# Fitting a minibinder to a Xenorhabdus peptidase C39 domain

How do you cover a protein surface that is greasy and charged at once? At this site on a peptidase C39 domain-containing protein from Xenorhabdus, leucines and tyrosines lie among lysine, arginine and glutamate side chains. A binder has to bury the first group while leaving the second with water or a polar partner.

Our starting design is a helical minibinder of 92 residues that meets the site mainly through helices 2 and 4. Each trial applies a set of substitutions to the running best. All structures and binding effects here are computed, not measured.

Target sequence: MSDNLLAGLVLIAGYHGVNLDSQMIKQRFCDENGNVGVTQCLLAAKKNALYARVVKKKIERLKYIQLPALILNKDKSFFILLRAEEDKFLIYDIENKNTKVIDKEKFCNIYTEELLMVSSPKSQGASML

Starting binder: MSLEELERRFEELLRREFPDPEERRLVRALWREFIAAVREFFSDEELDAILRSLKRRVERLRGAPEGSLDRFREAAARAVLEALRRERRRRR

The predicted pose of the binder on its target:
């Protein structure tokens, strides 16, 4: 079903030092059909001290934003965008569990111009001695 | 670090952590796809950090109930994410 979006959120939360319990989230935040979609992930993130929001960004802006982020694909699937350059993008394909490079032309064909950005106060640069 | 050194260090990890020859062959294929992708985006220093993180994560998953392929896939994904976090911390 939509376990891939939740799996992506758990990975990004881990990047921010937040350990999400995916089973608890499935039980507490699913919709009427038992699915954990974007709305449910936003609620789950908020309850776990993460700042998550859906934003619109044109492809040429992706090299400037804070990554990693969840890419919302036209076919309703999800990738994690790990890095972006002018003409190529490093993504994690959540369904197939592999890291791959997508060129700009292929990425344009997939990308909705919407992404789920996630941040945390814990990942703010606390000074170290 | 050169590609040759990365391959040597990976072969050491592979032999130690994946004793089944069939699984070693499959994990090596996953490694080759992984390193080909990340080499396009990371410096030699960052690749070294990714390999160190991957090694540590594969060793930590020793004895886990997951299959060897999923163990490697998870470790690789998290190793990339850790490298991204290290880069972010170094930005000032």
């Amino acid at each position: 079903m939509s376990d891939n979006l939740l799996a992506g959120l758990v990975l990004i939360a881990g990047y921010h030092g937040v350990n999400l319990d995916s089973q608890m989230i499935k039980q507490r935040f699913c919709d009427e059909n038992g699915n954990v979609g974007v709305t449910q992930c936003l609620l789950a993130a908020k309850k776990n001290a993460l700042y998550a929001r859906v934003v619109k960004k044109k492809i040429e802006r992706l090299k400037y934003i804070q990554l990693p982020a969840l890419i919302l694909n036209k076919d309703k699937s999800f990738f994690i965008l790990l890095r972006a350059e002018e003409d190529k993008f490093l993504i994690y394909d959540i369904e197939n569990k592999n890291t791959k490079v997508i060129d700009k032309e292929k990425f344009c064909n997939i990308y909705t111009e919407e992404l789920l950005m996630v941040s945390s106060p814990k990942s703010q640069g606390a000074s170290m001695l | 670090m050169s590609l040759e050194e990365l391959e040597r260090r990976f072969e050491e990890l592979l032999r130690r952590e994946f004793p089944d020859p069939e699984e070693r062959r499959l994990v090596r294929a996953l490694w080759r796809e992984f390193i080909a992708a990340v080499r396009e985006f990371f410096s030699d220093e960052e690749l070294d950090a990714i390999l160190r993180s991957l090694k540590r994560r594969v060793e930590r998953l020793r004895g886990a109930p997951e299959g060897s392929l999923d163990r490697f896939r998870e470790a690789a994904a998290r190793a990339v994410l850790e490298a991204l976090r290290r880069e972010r911390r170094r930005r000032r």

## Trial 1: Asp48Gly + Glu74Asp

Neither Asp48, in the binder's helix 3, nor Glu74, in helix 4, holds a steady contact with the target. In this binder, the two substitutions are predicted to boost binding.

The new residues make no lasting contact either, so the contacts do not explain the gain. Both substitutions carry forward into the running best.

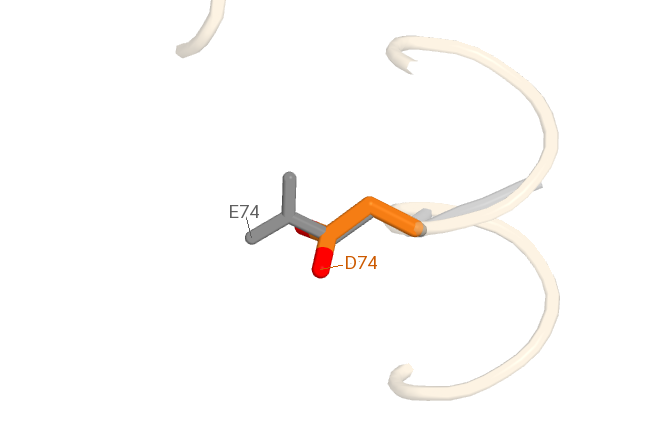
Glu74Asp, with the old side chain in gray and the new in orange; target residues, blue in other close-ups, are too distant to be drawn. These views use one predicted model apiece and draw its polar contacts as dashes; some don't hold up in repeat predictions, and the text doesn't count them.

## Trial 2: Glu33Asp + Phe41Leu + Phe42Tyr + Asp70Glu

The binder's Phe41, on helix 2, nestles among target Arg83, Glu85, Lys88, Phe89, Leu90 and Val101. Binder Phe42 leans on target Arg83, Glu33 grazes target Asn98 and Thr99, and Asp70 forms a salt bridge with target Lys97.

The binder bearing these substitutions is predicted to engage the target far less tightly than the running best does. No reliable bound arrangement emerges. Leucine may fill the Phe41 pocket poorly, though any of the changes could contribute.

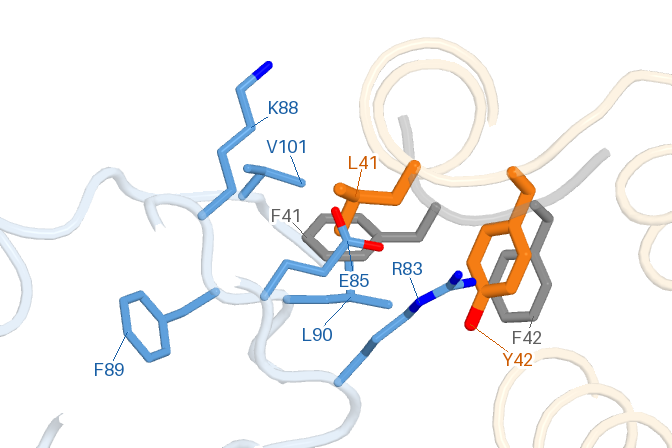
Phe41Leu and Phe42Tyr beside target Arg83, Lys88, Leu90 and Val101.

## Trial 3: Arg24Gln + Asp70Thr

Binder Arg24, in helix 2, has no steady target partner, while Asp70, in helix 4, pairs with target Lys97. Modeling suggests that, upon these substitutions, the binder roughly retains its affinity.

Thr70 only brushes the lysine, so this salt bridge seems dispensable, perhaps because water satisfies the charges about as well. The running best stays unchanged.

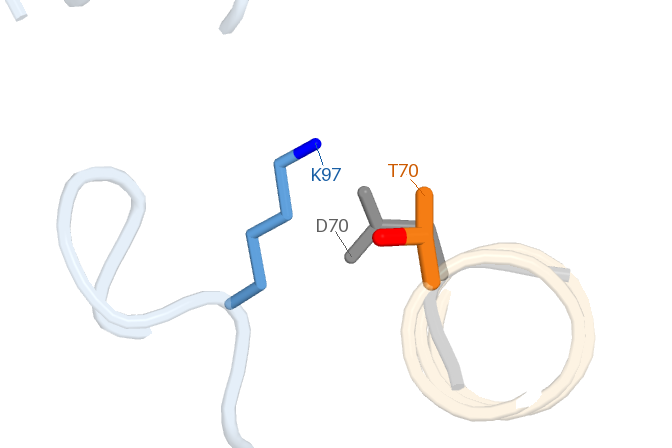
Asp70Thr beside target Lys97.

## Trial 4: Arg73Tyr + Arg85Ala + Glu87Val + Arg88Ser

Along the binder's helix 4, Arg73 rests against target Lys97 and Arg85 against target Tyr15. Glu87 pairs with target Arg83, and Arg88 hydrogen-bonds to target Tyr15 and Ser123. In this binder, the substitutions sharply reduce predicted binding.

Tyr73, Ala85 and Ser88 keep the contacts with the lysine and tyrosine, and binder Ala77 gains one with target Leu11. However, the salt bridge and the bond to target Ser123 disappear. Shortening several polar side chains together may be the cost.

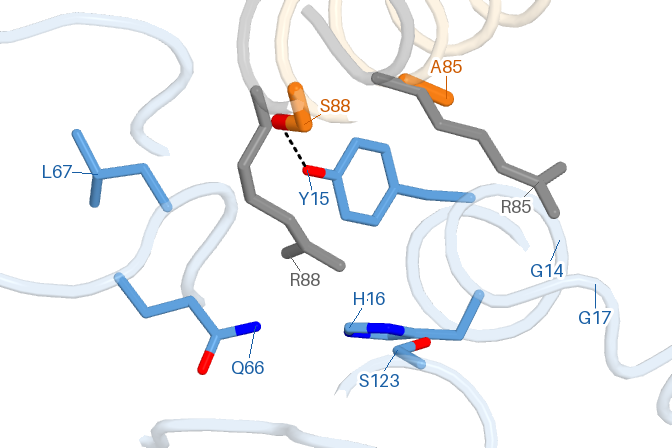
Arg88Ser and Arg85Ala near target Tyr15, His16, Gln66 and Ser123.

## Trial 5: Glu40His + Glu87Leu

Binder Glu40, on helix 2, holds target Lys88 through a salt bridge and a backbone hydrogen bond, and lies against target Val101. Binder Glu87 pairs with target Arg83. The variant is expected to engage the target less tightly than the running best does.

His40 keeps only the backbone bond, and Leu87 scarcely reaches the arginine. Removing two acids that face basic residues probably weakens the charge match, although this trial cannot divide the blame.

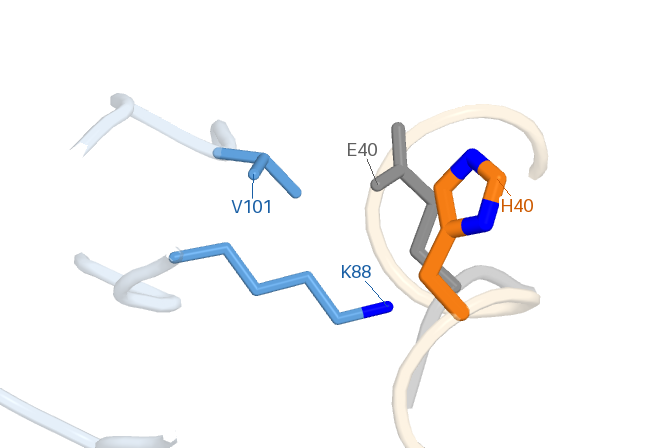
Glu40His with target Lys88 and Val101.

## Trial 6: Phe34Asn + Phe41Val + Arg73Tyr + Leu84Ile

In the binder, Phe34 covers target Thr99, Phe41 fills its pocket, Arg73 meets target Lys97, and Leu84 presses on target Leu82 and Arg83. Modeling suggests that the substituted binder loses much of its affinity.

Asn34 adds hydrogen bonds to target Lys97 and Thr99, but Val41's packing shrinks to target Leu90 and Val101, and Ile84 lets go of target Arg83. Nearby, binder Val38 gains contacts while Ala37 and Glu40 lose some. The new hydrogen bonds apparently cannot repay the lost packing.

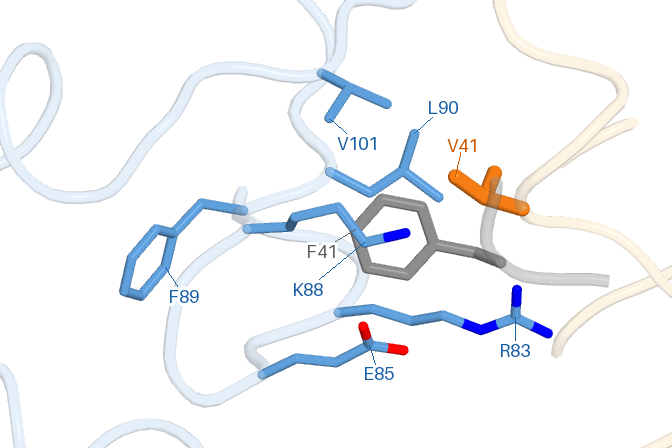
Phe41Val among target Arg83, Glu85, Lys88, Phe89, Leu90 and Val101.

## Trial 7: Phe41Lys + Glu87Ser

Both binder positions touch target Arg83, Phe41 from its pocket and Glu87 through a salt bridge. In this binder, the pair of substitutions is predicted to reduce binding greatly.

The variant has no dependable placement on the target. A plausible reason is that lysine brings positive charge close to target Arg83 and Lys88 just as a compensating acid is removed.

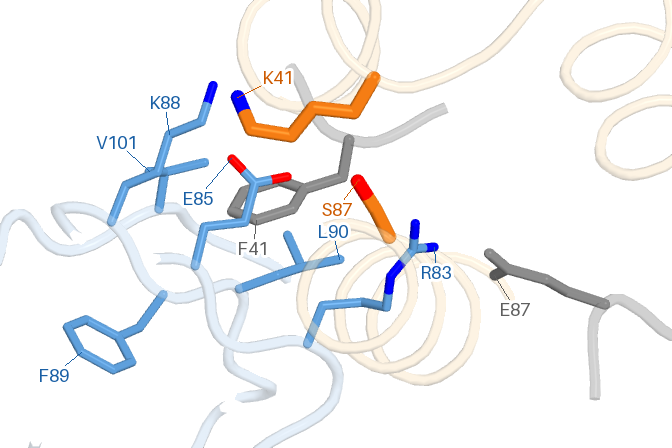
Phe41Lys and Glu87Ser overlaid on the earlier design's pose, with target Arg83, Glu85 and Lys88.

## Trial 8: Phe42Tyr + Leu84Arg

Binder Phe42, in the loop after helix 2, touches target Arg83, and binder Leu84 sits against target Leu82 and Arg83. With both substitutions, the binder is modeled to hold the target far less tightly than the running best does.

Tyr42 keeps its contact. Arg84 reaches target Tyr15 and bonds to the backbone of target Leu67, but its charge lies close to target Arg83. Repulsion and lost hydrophobic packing are likely culprits, though Tyr42 is not cleared.

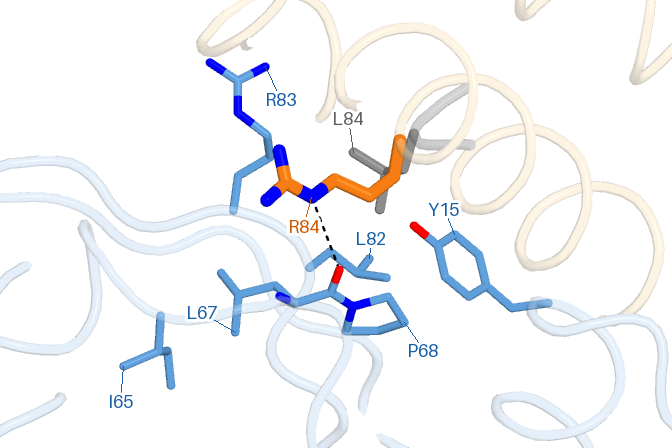
Leu84Arg with target Tyr15, Leu67, Leu82 and Arg83.

## Trial 9: Phe34His + Phe41Arg + Phe42Lys + Arg85Tyr

The three binder phenylalanines cover target Thr99 and the pocket around target Arg83, while Arg85 lies on target Tyr15. Modeling suggests a large loss of affinity upon these substitutions.

The complex is too uncertain to read contacts from. Trading aromatic rings for polar and positive groups probably suits this greasy, partly basic patch poorly.

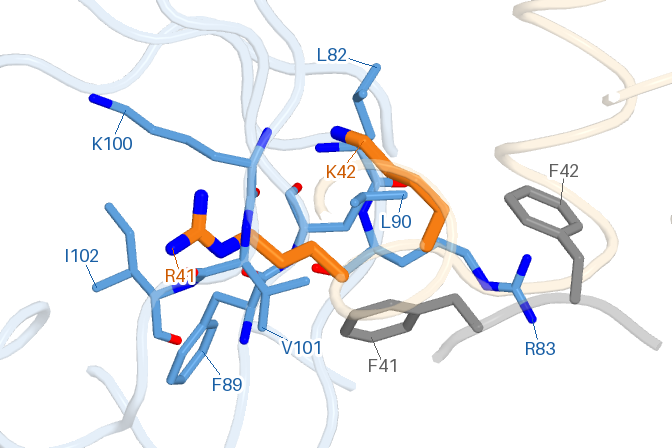
Phe41Arg and Phe42Lys overlaid on the earlier design's pose, near target Arg83, Phe89, Leu90 and Val101.

## Trial 10: Ala37Gly + Phe41Ile + Phe42Leu + Arg85Phe

Binder Ala37 tucks against target Thr99 and Lys100, Phe41 and Phe42 meet target Arg83, and Arg85 touches target Tyr15. In this binder, the substitutions strongly reduce computed binding.

The binder shifts position. Ile41 keeps most pocket partners but loses target Phe89, and Gly37 and Leu42 make only glancing contact. Phe85 spreads onto target Pro68 and Leu82, yet binder Glu40 and Leu81 both lose contacts. Hydrophobicity alone seems insufficient without a matching shape.

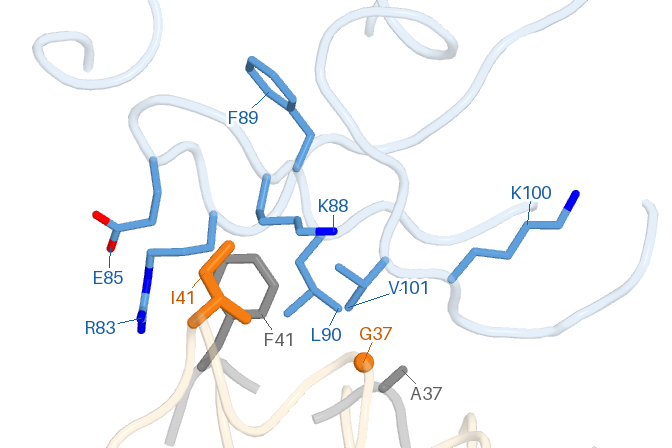
Phe41Ile and Ala37Gly with target Arg83, Phe89, Leu90, Lys100 and Val101.

## Trial 11: Glu40Phe + Leu81Glu

Binder Glu40 pairs with target Lys88, and Leu81, on helix 4, sits among target Leu11, Tyr15, Pro68 and Leu82. The binder bearing both substitutions is predicted to engage far less tightly than the running best does.

No trustworthy complex results. A carboxylate in that nonpolar patch would have to shed water for little return, and losing the salt bridge may add to the penalty.

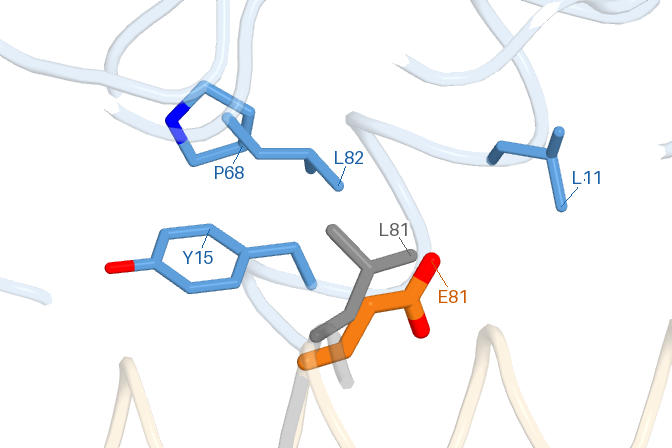
Leu81Glu with target Leu11, Tyr15, Pro68 and Leu82.

## Trial 12: Phe34Arg + Glu40Ala + Arg88Phe + Arg92Val

Binder Phe34 touches target Thr99, Glu40 holds target Lys88, and Arg88 bonds to target Tyr15 and Ser123. The terminal Arg92 has no steady partner. Modeling suggests that affinity falls steeply upon these substitutions.

Where the variant would sit is unclear. Alanine cannot form the salt bridge, nor phenylalanine the side-chain hydrogen bonds, so several losses may accumulate.

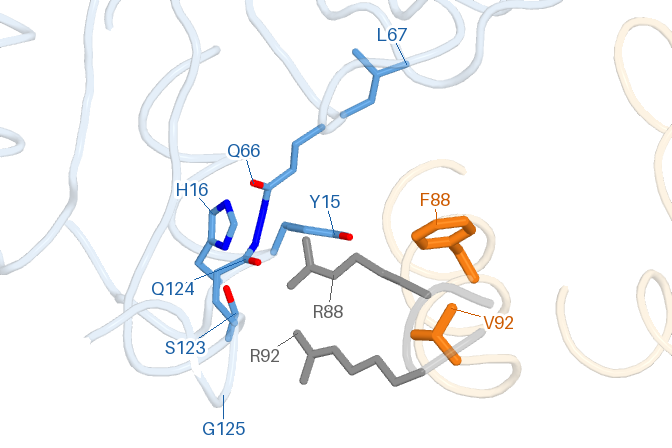
Arg88Phe and Arg92Val overlaid on the earlier design's pose, near target Tyr15, Gln66 and Ser123.

## Trial 13: Phe34Arg + Arg78Ile + Val80Ile + Leu81Ala

Binder Phe34 rests on target Thr99, Arg78 on target Leu11, and Leu81 on the nonpolar patch, while Val80 skims target Leu82. In this binder, the substitutions are predicted to reduce binding severely.

No clear binding mode appears. Alanine would probably leave a gap where Leu81 sits, but the other changes could also matter.

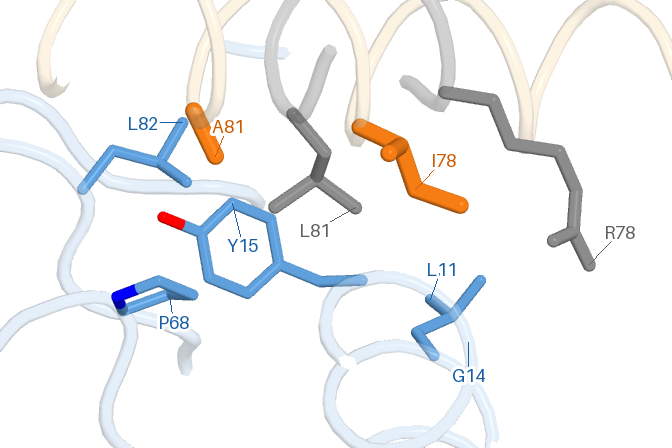
Leu81Ala and Arg78Ile with target Leu11, Tyr15, Pro68 and Leu82.

## Trial 14: Glu40Trp + Phe41Arg + Phe42Leu + Leu81Phe

Binder Glu40, Phe41 and Phe42 grip the region around target Arg83 and Lys88, while Leu81 covers the patch around target Leu11. This variant is expected to engage much less tightly than the running best does.

Its contacts cannot be assigned with confidence. Placing a charge in one hydrophobic contact area and extra bulk in the other may unsettle both helices.

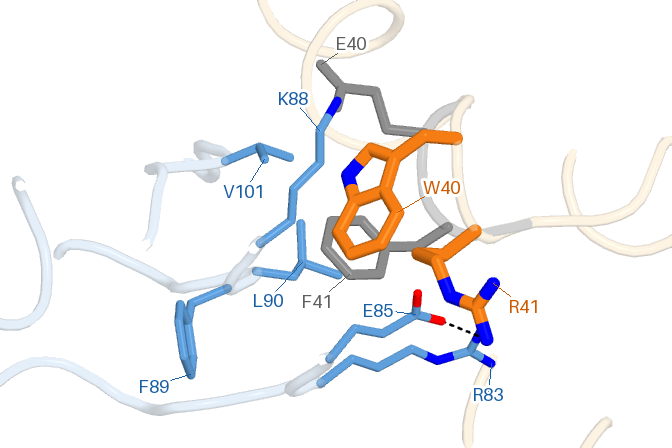
Phe41Arg and Glu40Trp with target Arg83, Lys88, Leu90 and Val101.

## Trial 15: Asp70Thr + Glu87Leu

Binder Asp70 and Glu87 form salt bridges with target Lys97 and Arg83, respectively. Modeling suggests that the binder keeps about the same affinity upon replacing both.

Thr70 and Leu87 hardly reach those partners, so neither bridge appears essential. That points to Glu40His as the likelier source of the loss in trial 5. The running best is still the design from trial 1.

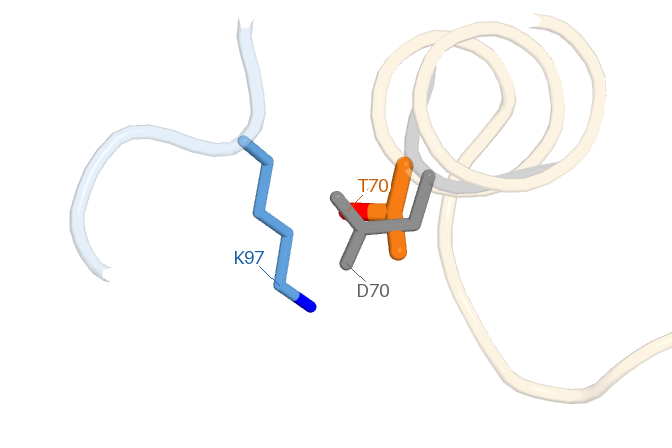
Asp70Thr next to target Lys97.

## Trial 16: Pro19Ser + Glu23Asp + Asp70Thr + Ala77Ile

Binder Pro19, in a loop, and Glu23, in helix 2, lack steady target contacts. On helix 4, Asp70 pairs with target Lys97 and Ala77 touches target Tyr92. In this binder, the substitutions boost predicted binding, and all carry forward.

Ile77 reaches target Leu11 and Leu82 as well as Tyr92. Thr70 only grazes target Lys97, but binder Asp74, from trial 1, takes over the salt bridge. Ser19 and Asp23 find no steady partner. Fuller hydrophobic packing by isoleucine is a likely explanation, although no variant isolates it.

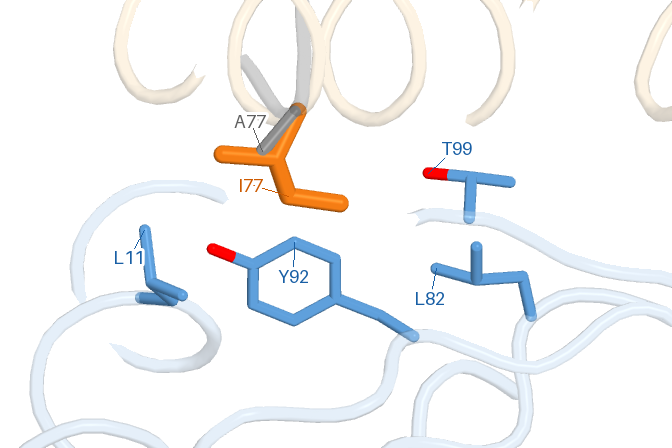
Ala77Ile with target Leu11, Leu82, Tyr92 and Thr99.

## The final design

The best design overall carries Pro19Ser + Glu23Asp + Asp48Gly + Asp70Thr + Glu74Asp + Ala77Ile, and is predicted to bind far better than the start, with a confidently modeled interface.

Final binder: MSLEELERRFEELLRREFSDPEDRRLVRALWREFIAAVREFFSDEELGAILRSLKRRVERLRGAPEGSLTRFRDAAIRAVLEALRRERRRRR

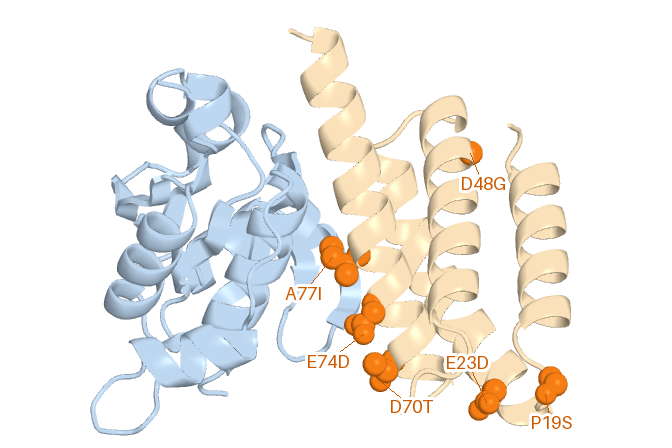
The whole final complex, with the target pale blue, the binder pale orange and side chains that differ from the start as orange spheres.

## What this target wants from a binder

The predictions favor two hydrophobic anchors. On helix 2, binder Phe41 fills the pocket lined by target Arg83, Phe89, Leu90 and Val101. On helix 4, binder Leu81 covers target Leu11, Tyr15 and Pro68, flanked by Ile77 and Leu84, which both reach target Leu82. Every variant replacing Phe41 or Leu81 fares far worse, even with another hydrophobic residue, though always alongside other substitutions.

Around these anchors, the predictions favor an acid at binder position 40, facing target Lys88. The best design also keeps the rings of Phe34 and Phe42, along with Arg85 and Arg88 against target Tyr15, but their separate contributions are unresolved. The salt bridges from binder positions 70 and 87 appear optional.

The modeled results argue against putting charge into either anchor, shrinking the anchors, or placing a positive side chain beside target Arg83. They favor keeping the anchors' shapes and extending the nonpolar contact next to them, as isoleucine does at binder position 77.